An antibody Fv against a RadC homolog

The surface covered by this antibody combined largely hydrophobic strands, loops rich in polar side chains, and a glutamate on a helix. It belonged to the DNA repair protein RadC homolog from Enterobacterales. All structures and binding effects here were computed, and none was measured.

Target: MAHQEREVFIVMYLDNQHCLLGCETLFTGTLSHTEVHPREVVKLALKHNAAAVILAHNHPSGTREISQQDKHITQRIVKALALVEVRVLDHLVVGNEVVSFAEQGLL

Starting antibody: VH: EVQLVESGGGLIQPGGSLRLSCAASGLTLSKHFMHWVRQAPGKGLEWVSVLIVSGSAFYADSVKGRFTISRNNSKNTLYLQMNSLRAEDTAIYYCARAKRGPFHSWGQGTLVTVSS VL: DIQMTQSPSSVSASVGDRVTITCRASQGIGNNLAWYQQKPGKAPQLLIYAASTLQSGVPPRFSGSGSGTDFTLTITSLQPEDFASYYCQQGKRLYRLTFGGGTKVEIK

Co-folded model of the target and the binder:
């Protein structure tokens, strides 16, 4: 996942025991995260019968900084999934190293 | 049904390297959060590392930069590569599988002794 | 990191005694607290998760309580097999888990 030339936004869908149910790629391209739609995350959560998710994306440049856009889409996904009782456990930004929203106090 | 069996421990000098293995049966490692936890002789438990389902790894500050957690899915085996070992790394090392946080399955442990 | 302060470090007790072990987190962890029992020469075994839920096969004389920062493990009638070390563990995050320092329960 690190060092991919294109941005990839992935959601890992987990059961209530945090066992992996499925991994879905929601976005691949050079565009910003503004094209990730919370309703698609919710739709796939229901399809998998997920209890929890982990969000992940990369920056093609290898930077690991959490952007304001990253924060915005994360908050929207958290709110959308909360309505259907699905927990967002973390959002990982994969660059040269992995940065966790939870470690930064953002989740 | 679930079994975790650690191996690869032994006596090593400071600055040396060891790779620990944890062979799993009764579960598919790649679907679970897998951890290493250590216990120095006569001391308490210390969390060392996790490999989460995405393949991302996190480490305790005391080992970051020196230890690497990994897995081989075809062998269903978890690894801990330990470099630049110090006397303070002397411990029994356990692999453990987390279910929603707590460790429901533990191996028997493998002893690593770091001494001159 | 979230530090876990566990007390007492040891307790001397007799069969039939009530034993209480406490654990304090340096910040709020909700109910993300587990308790483990470890007998000499053995790996730890999960007793309680989610602060108060007994793991399958754990006798009802064990109980856990608390939320936020203050947690308690209670053994209501100590049995010979309960002489062991006990550890709390916070699991607020997926990683950087931390354990309490442990409590050794010894026969008096």

Numbering runs sequentially along each chain. Antibody residues carry VH or VL, and unlabelled residues are the target's. Each mutant was built on, and compared with, the best design so far, the incumbent.

The first mutant combined VH Lys99→Thr with VL Arg93→Ile. The lysine had rested against Gln17, and the arginine had hydrogen-bonded to the backbone of Ala102 and Leu107. In the prediction, the pair appeared to compromise binding. Threonine still met Gln17, while isoleucine only grazed Glu103. Either mutation could have been responsible.

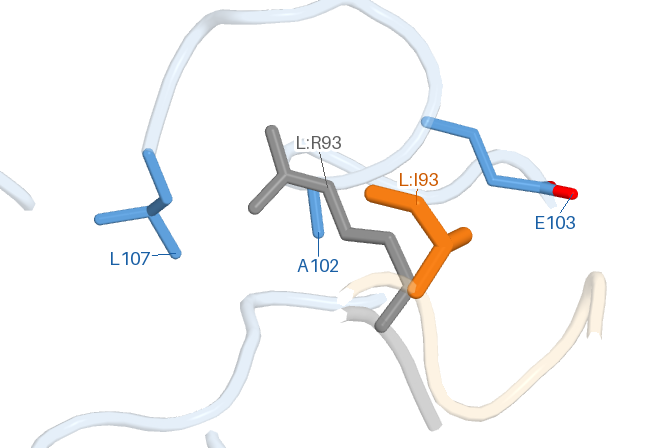
VL Arg93→Ile with Ala102, Glu103 and Leu107, showing the old side chain in gray, the new in orange and target residues in blue. The close-ups each come from a single predicted structure, whose polar contacts are dashed; some don't hold up in repeat predictions, and the text doesn't count them.

Next came VH Arg100→Lys and VL Tyr95→Leu. The arginine, in CDR-H3, had lain along Asn16, Gln17 and His18, hydrogen-bonding to Asn16. The tyrosine, in CDR-L3, had hydrogen-bonded to Asp90 and touched Glu103. Predicted binding went down. Lysine kept a backbone bond to Gln17, but the Asn16 and Asp90 bonds vanished, suggesting that precisely placed polar groups mattered.

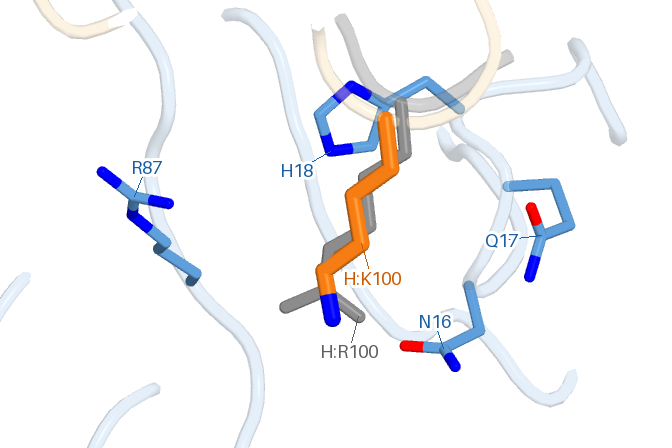
VH Arg100→Lys with Asn16, Gln17, His18 and Arg87.

VH Lys31→Met changed a CDR-H1 residue touching Cys19 and Leu20, while VH Arg100→Tyr replaced the partner of Asn16. The computed result was a large setback. No reliable pose emerged, perhaps because a rigid ring could not follow the target loop as arginine had.

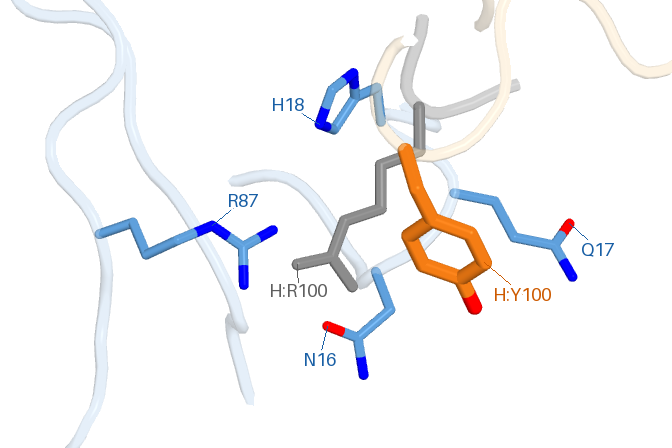
VH Arg100→Tyr beside Asn16, Gln17, His18 and Arg87.

VH Ser30→Trp enlarged a residue that grazed Leu20, and VL Tyr95→Ser shortened the partner of Asp90. This mutant was modelled as a much weaker binder. Tryptophan settled against Leu20 and serine bonded to Glu103, but the Asp90 bond was gone and VH Arg100 packed less closely. Serine was probably too short to reach the aspartate.

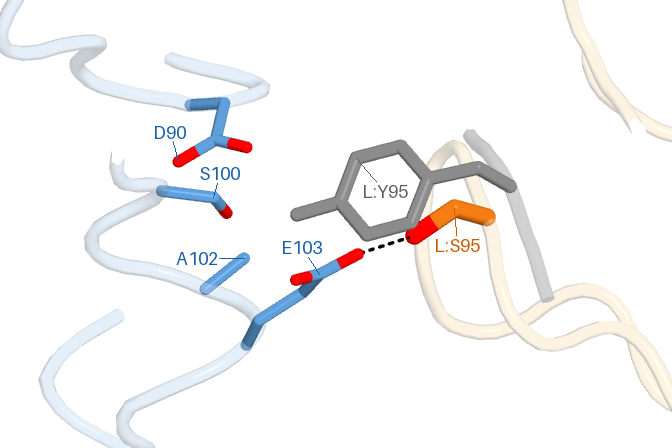
VL Tyr95→Ser with Asp90, Ser100, Ala102 and Glu103.

VH Lys99→Leu and VH Phe103→Leu both lay in CDR-H3. The lysine had touched Gln17, whereas the phenylalanine had no lasting target contact. The mutant was predicted to bind more strongly and became the incumbent, carrying both mutations forward. VH Leu99 still touched Gln17, VH Leu103 stayed off the target, and VL Arg93 lost its bond to Leu107. These contacts did not explain the gain.

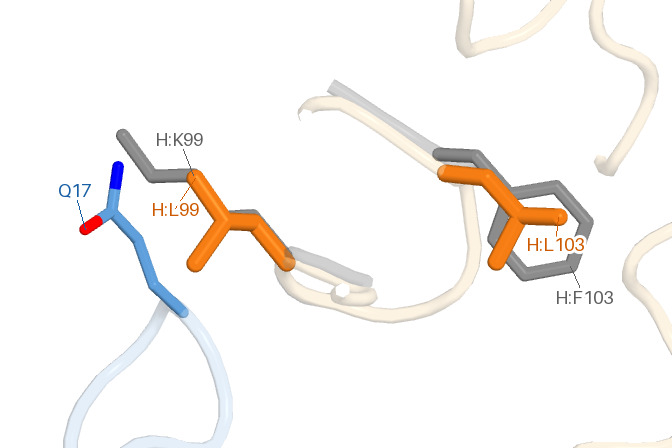
VH Lys99→Leu and VH Phe103→Leu with Gln17.

VH Leu99→His and VH Arg100→Glu then altered neighbours that both lay against Gln17. The calculation flagged a possible large loss of affinity. Histidine kept that contact, but glutamate merely brushed the loop. Although an acid might have seemed suited to nearby Arg87, holding the loop apparently mattered more.

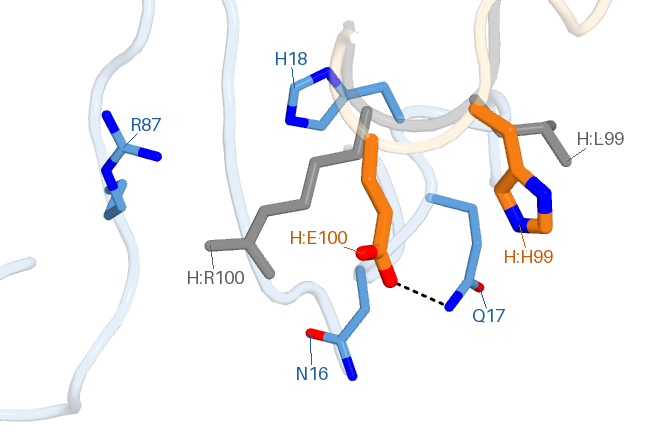
VH Arg100→Glu and VH Leu99→His with Asn16, Gln17, His18 and Arg87.

In CDR-H2, VH Val53→Arg replaced a contact with Leu20, and VH Phe58→Ser removed a ring lying against Ser100 and Glu103. Together they appeared to compromise modelled binding severely. The antibody could not be placed with confidence. A long, charged side chain may have fitted poorly beside Leu20, and losing the ring may also have hurt.

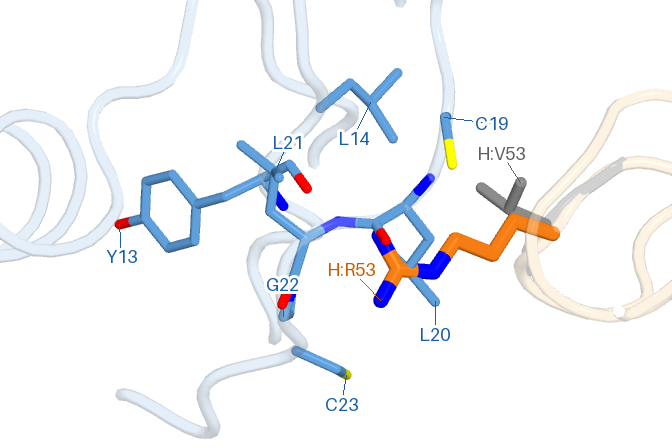
VH Val53→Arg laid onto the incumbent's pose, with target residues including Leu14, Cys19 and Leu20.

VH Ser56→Ala came with VH Leu99→Phe. The serine had skimmed Leu92 and Val98, and the leucine had met Gln17. Expected binding fell sharply. Yet alanine nestled against Val98 and phenylalanine retained Gln17, so the contacts offered no clear reason.

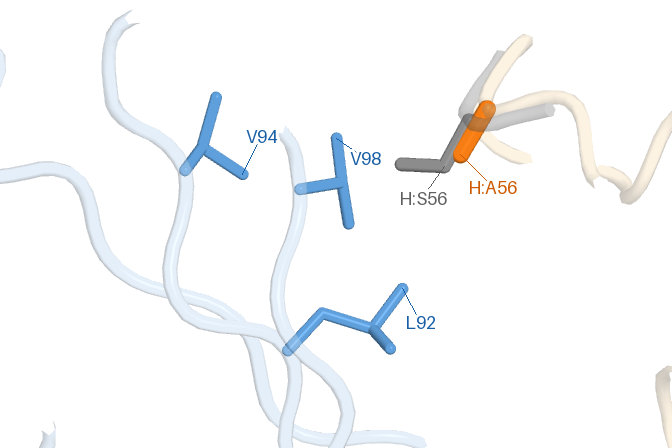
VH Ser56→Ala with Leu92, Val94 and Val98.

VH Val53→Asn and VH Arg100→Asp changed the residues covering Leu20 and the stretch from Asn16 to His18. The prediction was a major setback, with no dependable pose. Plausibly, an amide suited the hydrophobic leucine poorly, and a short acid could not span the loop.

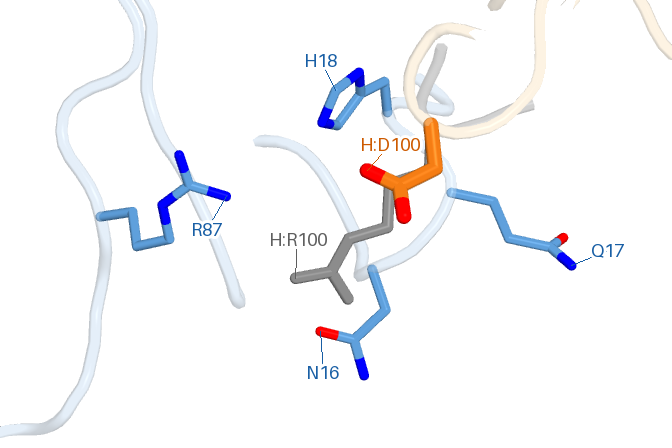
VH Arg100→Asp with Asn16, Gln17, His18 and Arg87.

VH Phe58→Arg replaced the ring beside Ser100 and Glu103, and VH Arg100→Thr shortened the side chain reaching Asn16. This was computed to be a far weaker binder than the incumbent. The pose shifted: VH Arg58 bonded to the Val98 backbone and formed a salt bridge with Glu103, while VL Arg96 lost its own bridge there and threonine missed Asn16. The new bridge may simply have displaced the old.

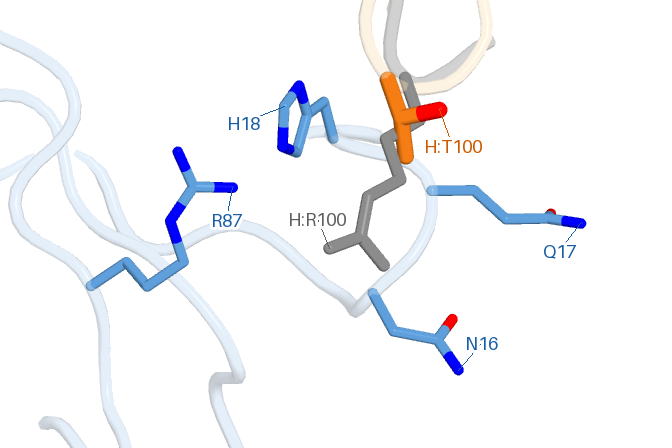
VH Arg100→Thr with Asn16, Gln17, His18 and Arg87.

VH Phe33→Leu and VH Phe58→Ile exchanged rings for branched side chains, the former at Ile54, the latter at Ser100 and Glu103. The mutant was predicted to bind much less strongly. Leucine only brushed His18, and isoleucine hardly reached Leu92 and Val98. Despite new contacts elsewhere, hydrophobicity without the rings' size and shape seemed insufficient.

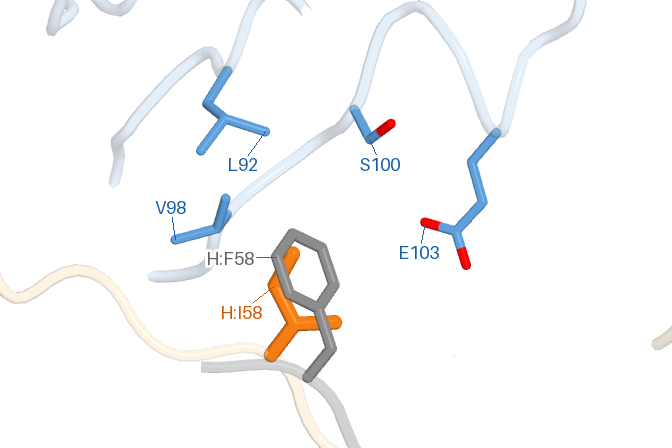
VH Phe58→Ile with Leu92, Val98, Ser100 and Glu103.

VH Phe58→Tyr added a hydroxyl to the ring beside Ser100 and Glu103, while VL Tyr95→Phe removed the one bonded to Asp90. Modelling pointed to a steep loss of affinity. VH Tyr58 took over the Asp90 bond, and VL Phe95 lay against Leu89, Asp90 and Ala102. Bonding to the aspartate from another position was apparently no substitute.

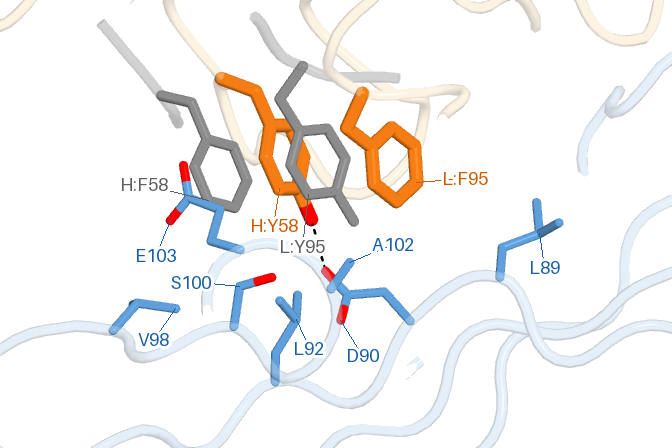
VL Tyr95→Phe and VH Phe58→Tyr with target residues including Leu89, Asp90, Ala102 and Glu103.

VH Arg100→Thr returned alongside VL Arg96→Glu, changing the partner of Asn16 and the salt-bridge partner of Glu103. In the model, the pair appeared to weaken binding greatly. Threonine held Gln17 and His18 but not Asn16, and the glutamate made no lasting contact, probably because Glu103 repelled it.

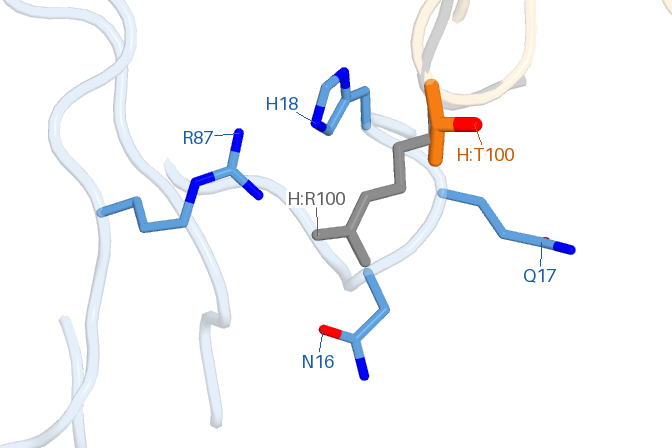
VH Arg100→Thr beside Asn16, Gln17, His18 and Arg87.

VH Ala98→Gly trimmed a residue that grazed Gln17, and VL Tyr95→Ser removed the ring against Asp90 and Glu103. Predicted binding dropped steeply, and no trustworthy pose was found. Losing the tyrosine was a likely contributor, though glycine might also have loosened CDR-H3.

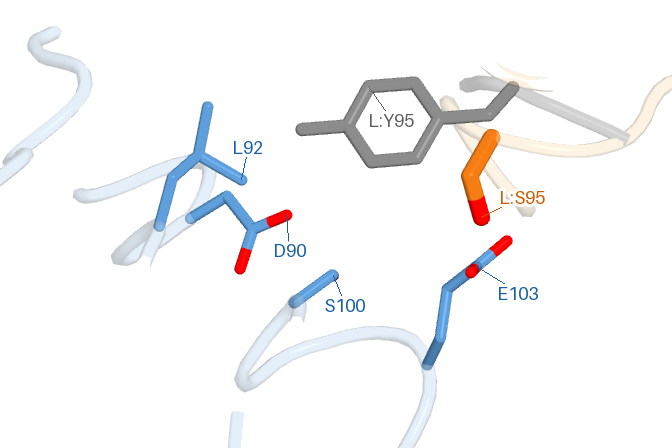
VL Tyr95→Ser laid onto the incumbent's pose, with Asp90, Leu92, Ser100 and Glu103.

VH Pro102→Thr and VL Arg93→Ser changed residues that had no stable target contact in the incumbent. The computed result was an improvement, and both mutations were carried forward. Neither new residue engaged the target, but VH Arg100 traded packing against Asn16 for a hydrogen bond to its backbone, and VH Lys31 left Cys19. Replacing proline may have let CDR-H3 adjust, although neither mutation was tested alone.

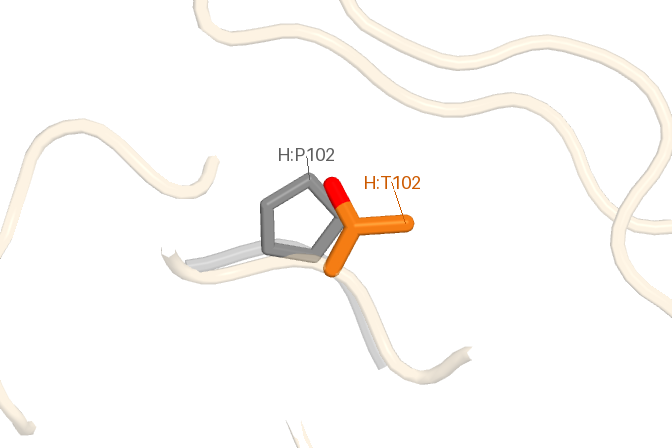
VH Pro102→Thr, with no target residue close enough to draw.

VH Phe58→Ser and VH Arg100→His replaced the ring on Glu103 and the arginine bonded to Asn16 and Gln17. The mutant was modelled as a far weaker binder than the new incumbent. Its pose was uncertain, possibly because shorter side chains weakened separate parts of the interface at once.

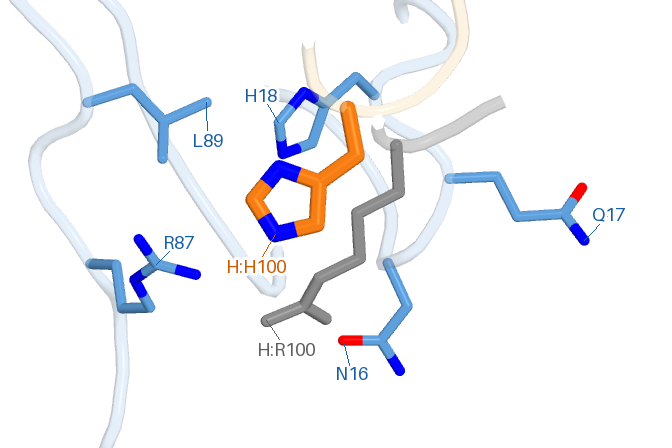
VH Arg100→His with Asn16, Gln17, His18, Arg87 and Leu89.

VH Arg100→Pro changed the residue whose backbone bonded to Gln17, and VL Tyr95→Phe changed the one bonded to Asp90. The mutant was expected to bind far less strongly, and it gave no convincing pose. Proline lacks a backbone amide hydrogen and phenylalanine a hydroxyl, so lost hydrogen bonding was a plausible cause.

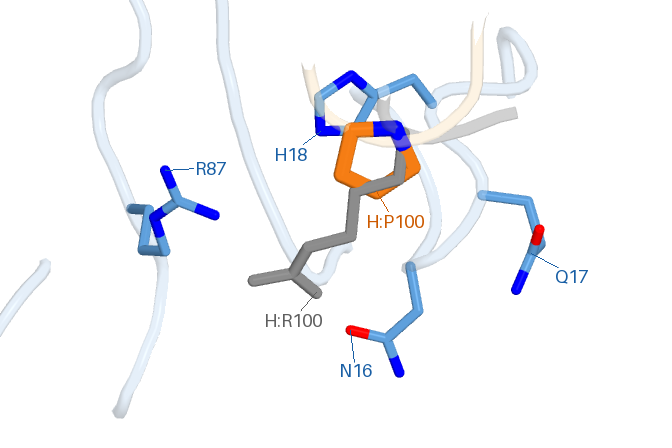
VH Arg100→Pro with Asn16, Gln17, His18 and Arg87.

VH Ser56→Thr, at the fringe of Leu92 and Val98, accompanied VL Tyr95→Phe, at Asp90 and Glu103. The prediction flagged a possible loss of affinity. Threonine met Val98 and phenylalanine lay against Asp90 and Leu92, while VH Phe58 left Glu103. The added packing seemingly failed to repay the missing Asp90 hydrogen bond.

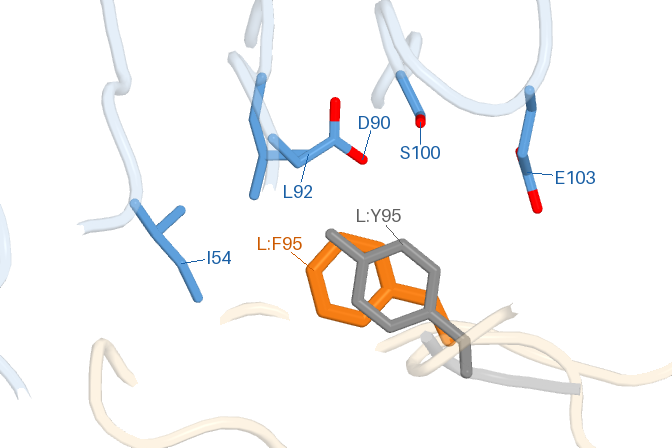
VL Tyr95→Phe with Ile54, Asp90, Leu92, Ser100 and Glu103.

The best design overall therefore carried VH Lys99→Leu, VH Pro102→Thr, VH Phe103→Leu and VL Arg93→Ser. It was predicted to bind far better than the starting antibody, with a confidently modelled interface.

Final antibody: VH: EVQLVESGGGLIQPGGSLRLSCAASGLTLSKHFMHWVRQAPGKGLEWVSVLIVSGSAFYADSVKGRFTISRNNSKNTLYLQMNSLRAEDTAIYYCARALRGTLHSWGQGTLVTVSS VL: DIQMTQSPSSVSASVGDRVTITCRASQGIGNNLAWYQQKPGKAPQLLIYAASTLQSGVPPRFSGSGSGTDFTLTITSLQPEDFASYYCQQGKSLYRLTFGGGTKVEIK

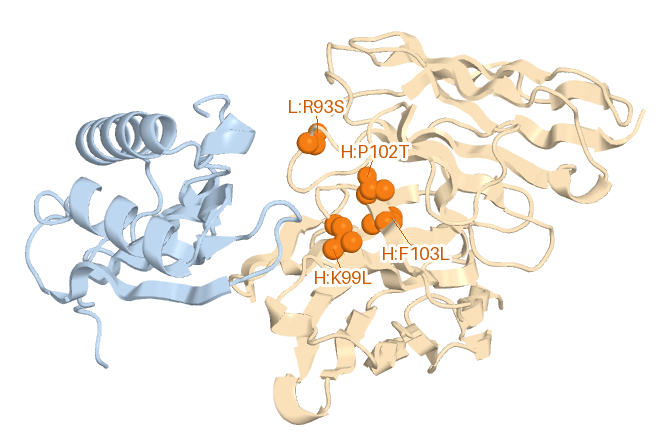
The whole final complex, with the target pale blue, the antibody pale orange and side chains differing from the start as orange spheres.

For this target, the predictions favored an arginine at VH 100 along Asn16 to His18, a tyrosine at VL 95 offering its hydroxyl to Asp90, and an arginine at VL 96 pairing with Glu103. Around these they favored phenylalanines at VH 33 and VH 58, against Ile54 and Glu103, and a small hydrophobic residue at VH 53 against Leu20. Because mutations always came in pairs, each preference remained an inference.

The predicted gains came with changes beside these anchors, including leucine at VH 99, and left the anchors themselves in place. The predictions argued against shortening VH Arg100, putting acids at VH 100 or VL 96, making VH 53 polar, shrinking the contacting rings, or removing the hydroxyl of VL Tyr95.